Scientist: The target is a galectin from Octodon degus: MGSSTSYFYHPPNPFFASIRGGMYQYKVIVVSGNILPNGESLEINLRAGTDIAFHFKALFDEKYVVRNSQIRGSWGREETDPPGSMLLIPGQSFTVQITCEPTCYRVTVNDQHPLTYEHRLTDFPSIGHLEVTGDVMLTYVQC

The starting nanobody, numbered sequentially along the chain, is: EVQLVESGGGLVQAGGSLRLSCVASGIISEDGAMAWYRQPPGNERDWVATIFAGDTRYADSVKGRFTVSRDNAKNTLYLQMNSLEPEDTATYYCWDYDRQIWGQGTLVTVSS

Where does it sit?

Colleague: On a patch of strands and loops. Its Ala33, Thr50, Phe52, Arg57 and Tyr97 surround target Phe16, while its framework covers target Pro12 and Pro14. Its Asp55 and Arg57 form salt bridges with target Arg47 and Glu131, respectively. These structures and all the binding changes come from a prediction model, not from measurement.

Scientist: Are Asp98 to Thr and Gln100 to Asn, in CDR3, harmful or helpful?

Colleague: Very harmful, the model predicts. Asp98 originally hydrogen-bonds to target Ser18, and Gln100 to the backbone of target Tyr7. The mutant cannot be placed reliably, so the cause is unclear. The starting sequence remains the working design.

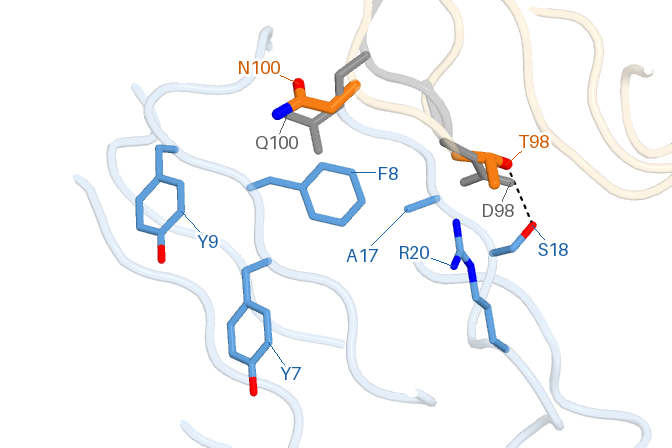
Asp98 to Thr and Gln100 to Asn near target Tyr7, Phe8 and Ser18, with old side chains gray, new ones orange and target residues blue. These views use one predicted model apiece and draw its polar contacts as dashes; only those that persist from model to model count as bonds in the text.

Scientist: How would you classify Arg57 to Asn, in CDR2, with Asp98 to Gln?

Colleague: Affinity-reducing, by prediction. Asn57 loses the salt bridge to target Glu131 and only grazes Phe16, while Gln98 gives up the hydrogen bonds to target Ser18. Either loss could matter.

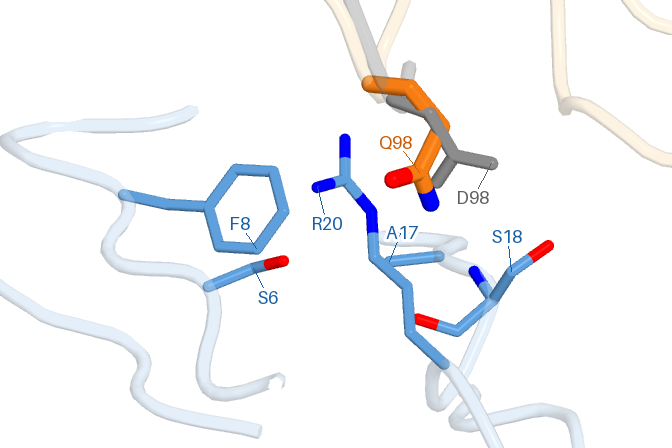
Asp98 to Gln near target Phe8, Ser18 and Arg20.

Scientist: Up, down or flat for binding with Thr50 to Tyr and Phe52 to Trp, in CDR2?

Colleague: Sharply down in the model. Tyr50 still touches target Phe16, but Trp52 trades Phe16 and Arg47 for Gly49 and His129. The nanobody's Asp55 salt bridge and Asp31 backbone hydrogen bond vanish, suggesting the two larger rings displace their neighbors.

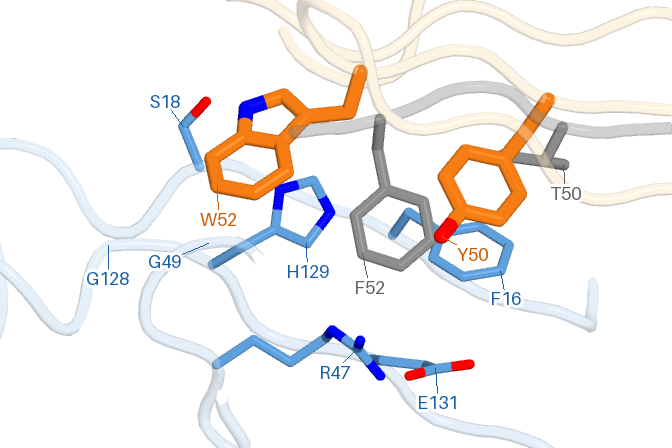
Thr50 to Tyr and Phe52 to Trp near target Phe16, Arg47 and His129.

Scientist: Do Asp31 to Tyr, in CDR1, and Ala53 to His, in CDR2, compromise recognition?

Colleague: Yes, predicted recognition suffers. Position 31 keeps its backbone hydrogen bond to target His129, which His53 merely brushes, as alanine does. The extra bulk adds no firm contact, and the nanobody's Arg57 comes off target Phe16.

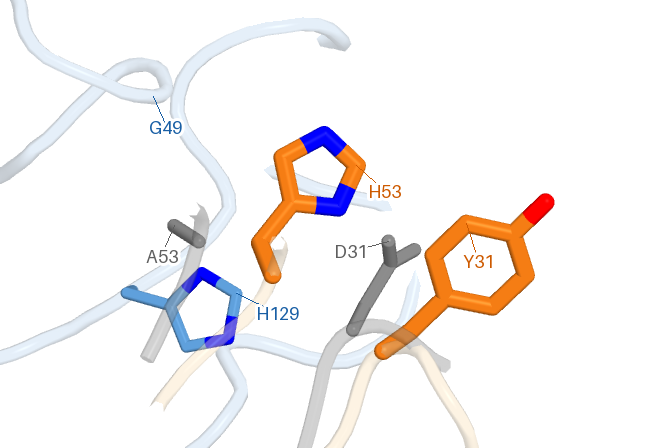
Asp31 to Tyr and Ala53 to His near target Gly49 and His129.

Scientist: Will the target be bound less tightly after Ser29 to Asp, in CDR1, and Asp55 to Tyr, in CDR2?

Colleague: No, more tightly, we expect. Tyr55 exchanges the salt bridge with target Arg47 for packing against the target's Gly49 and Thr50, a loop that may suit a flat ring. Asp29 just reaches target Arg20, where serine has no lasting contact. This mutant becomes the working design.

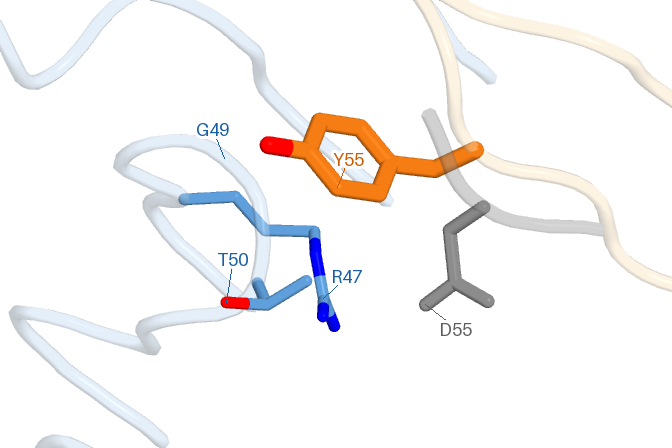
Asp55 to Tyr near target Arg47, Gly49 and Thr50.

Scientist: What do you predict for Tyr97 to Phe with Asp98 to Glu, in CDR3?

Colleague: Probably stronger engagement. Phe97 loses a hydrogen bond to the backbone of target Pro14 but adds Pro12 to its packing on Phe15 and Phe16. The longer Glu98 swaps hydrogen bonds with target Ser18 for a salt bridge with Arg20. Both mutations are carried forward.

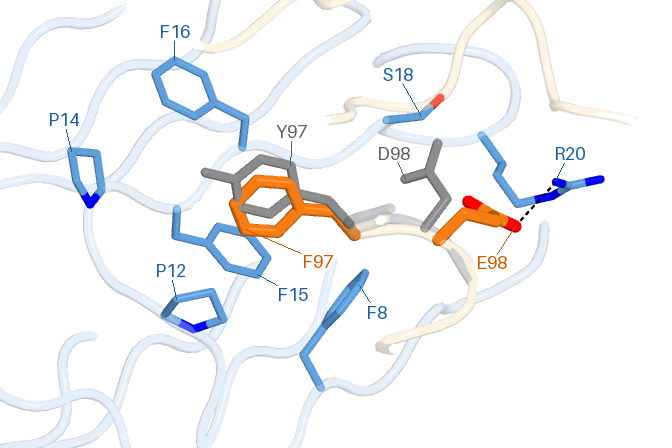
Tyr97 to Phe and Asp98 to Glu near target Pro12, Phe15, Phe16 and Arg20.

Scientist: Do Ala33 to Gly, in CDR1, and Tyr55 to Glu harm or help?

Colleague: They apparently do great harm to predicted binding. Without its methyl group, position 33 leaves target Phe16, and Glu55 only skims the loop that tyrosine covers. Two packing contacts disappear together.

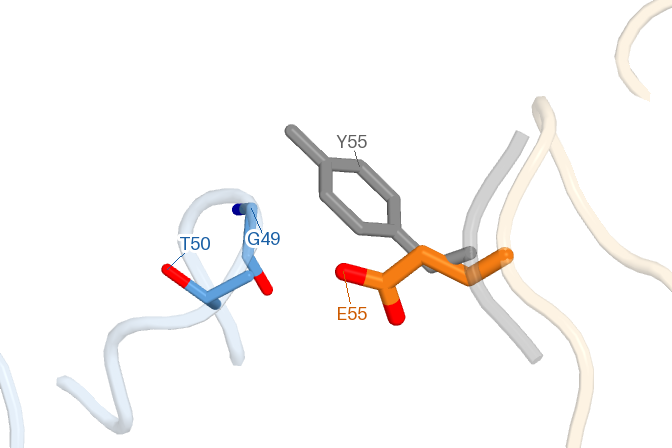
Tyr55 to Glu near target Gly49 and Thr50.

Scientist: How does Asp29 to Gly with Phe52 to Leu rate for affinity?

Colleague: As a predicted reduction. In the working design, Asp29 now forms a salt bridge with target Arg20, which glycine cannot. Leu52 keeps target Phe16 and His129 but loses Arg47, whose flat, charged end may prefer an aromatic neighbor.

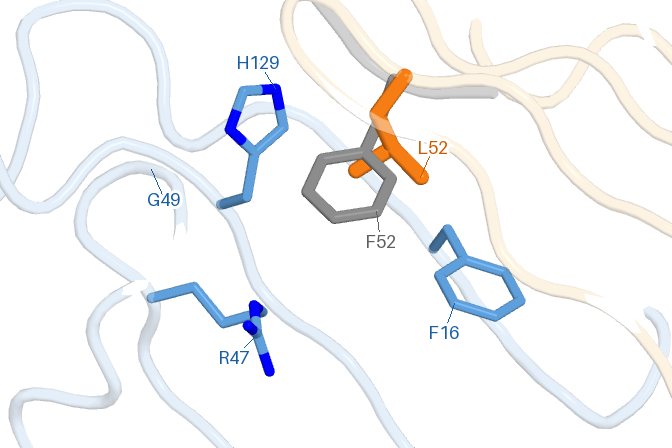
Phe52 to Leu near target Phe16, Arg47 and His129.

Scientist: Which way does binding go with Phe52 to Tyr and Glu98 to Lys?

Colleague: Far down, as computed. Tyr52 gains a hydrogen bond to target Glu131 but leaves Arg47. Lys98 puts positive charge beside target Arg20, and the salt bridges from both positions 98 and 29 disappear. Repulsion is plausible, though this mutant does not isolate it.

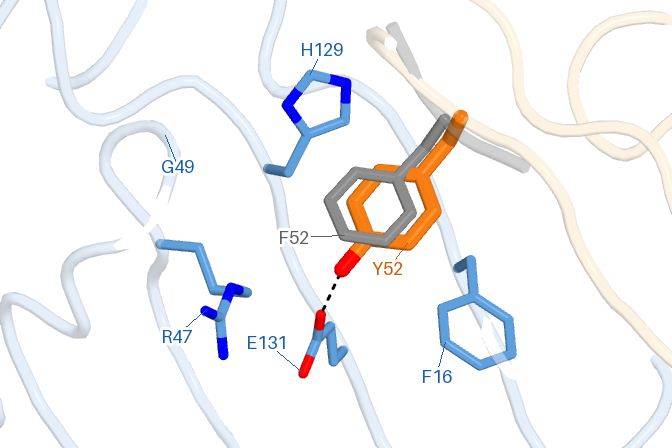
Phe52 to Tyr near target Phe16, Arg47 and Glu131.

Scientist: Is recognition compromised by reverting Tyr55 to Asp and Phe97 to Tyr?

Colleague: Yes, according to the prediction. Asp55 gives up the loop packing without recovering its salt bridge to target Arg47. Tyr97 regains its hydrogen bond to target Pro14 but loses Pro12.

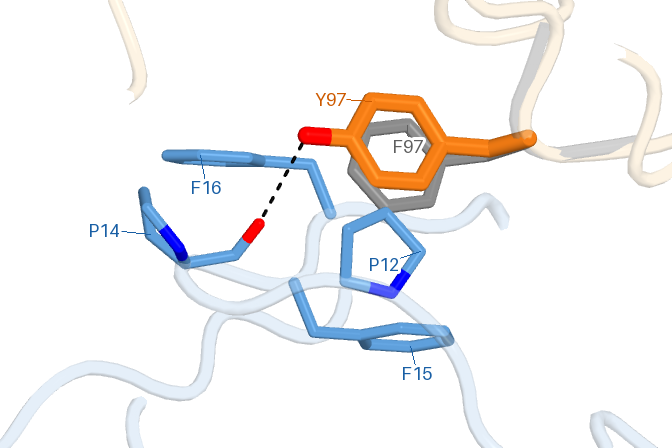
Phe97 to Tyr near target Pro12, Pro14, Phe15 and Phe16.

Scientist: Does the hold loosen with Ala53 to Gly and Gly54 to Asp, in CDR2?

Colleague: No, it is predicted to tighten, and both mutations join the working design. The contacts do not explain why: position 53 only brushes target His129 either way, and 54 has no stable partner. Moving the glycine might let the loop turn more comfortably.

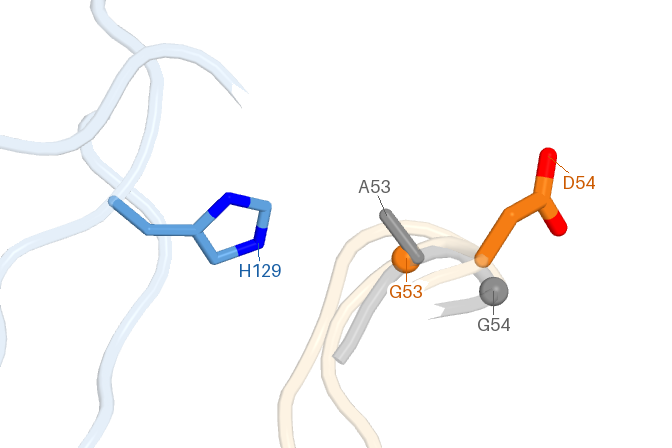
Ala53 to Gly and Gly54 to Asp near target His129.

Scientist: What follows for engagement from Phe97 to Tyr with Glu98 to Asp?

Colleague: It probably weakens. The hydrogen bonds to target Pro14 and Ser18 return, but the Pro12 packing and this position's Arg20 salt bridge go. The nanobody's Tyr37 and Gln100 also each lose a hydrogen bond to the target backbone. The comparison again favors Phe97 and Glu98 as a pair.

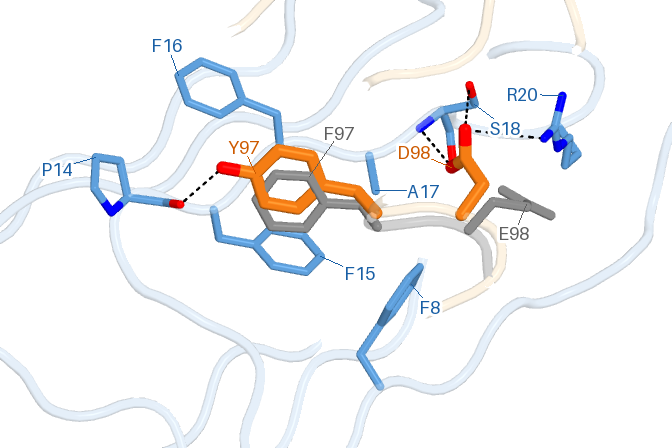
Phe97 to Tyr and Glu98 to Asp near target Pro14, Ser18 and Arg20.

Scientist: Harmful or helpful: Tyr55 to Thr with Gln100 to His?

Colleague: Harmful, going by the model. Thr55 hardly reaches target Gly49 and Thr50. His100 still rests on target Phe8 but lacks the hydrogen bonds that glutamine's amide makes with the Tyr7 and Tyr9 backbone.

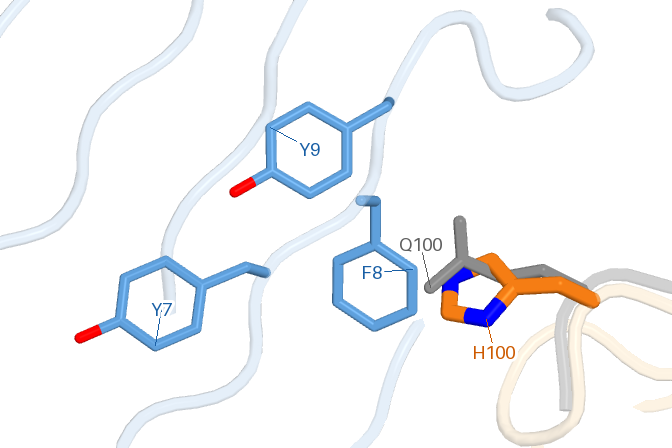
Gln100 to His near target Tyr7, Phe8 and Tyr9.

Scientist: What class does Phe52 to Ile with Arg99 to Asn, in CDR3, fall into?

Colleague: Affinity-reducing, as modelled. Ile52 keeps target His129 and gains Ala17, but loses Phe16 and Arg47, and the nanobody's Tyr55 shifts toward that arginine. Position 99 has no steady partner either way, so suspicion falls on the missing ring.

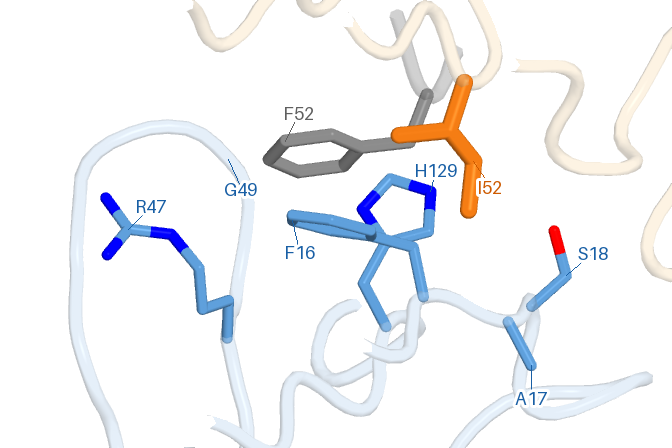
Phe52 to Ile near target Phe16, Ala17, Arg47 and His129.

Scientist: Up, down or flat with Tyr55 to Ile and Phe97 to Leu?

Colleague: Steeply down, by prediction. The mutations remove the ring on target Gly49 and Thr50 and the ring on target Pro12, Phe15 and Phe16. Aliphatic side chains may fit these surfaces poorly, but no dependable structure emerges to show it.

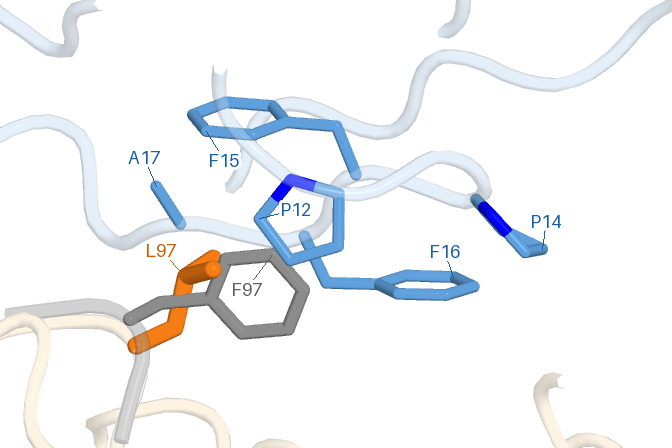
Phe97 to Leu near target Pro12, Phe15 and Phe16.

Scientist: Which design is best overall?

Colleague: The one carrying Asp29, Gly53, Asp54, Tyr55, Phe97 and Glu98. Its predicted binding is far better than the start's, with a confidently modelled interface: EVQLVESGGGLVQAGGSLRLSCVASGIIDEDGAMAWYRQPPGNERDWVATIFGDYTRYADSVKGRFTVSRDNAKNTLYLQMNSLEPEDTATYYCWDFERQIWGQGTLVTVSS

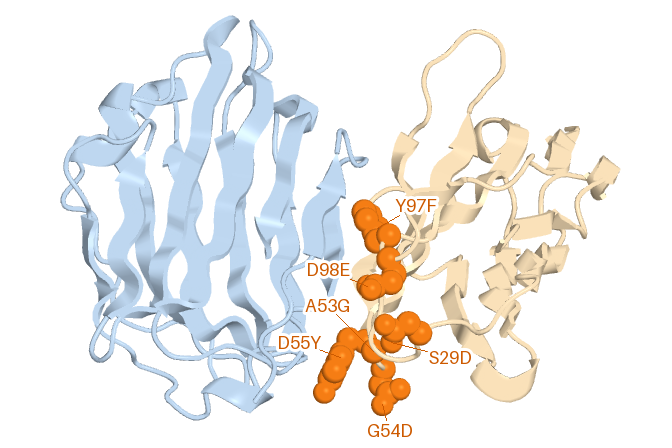
The final complex, with the target pale blue, the nanobody pale orange and side chains that differ from the start as orange spheres.

Scientist: So what does this target want?

Colleague: The predictions favor aromatic packing with acids alongside, though paired mutations leave individual credit uncertain. They favor Phe97 against target Pro12, Phe15 and Phe16, Phe52 between target Phe16, Arg47 and His129, and Tyr55 over target Gly49 and Thr50. Target Arg20 suits acids at 29 and 98, with glutamate's reach at the latter.

They also support keeping Ala33 and Thr50 against target Phe16, Arg57 for target Glu131, Gln100 for the target backbone, and the Gly53–Asp54 pair. They argue against replacing those three rings, adding bulk at 50 or 53, and placing positive charge beside target Arg20.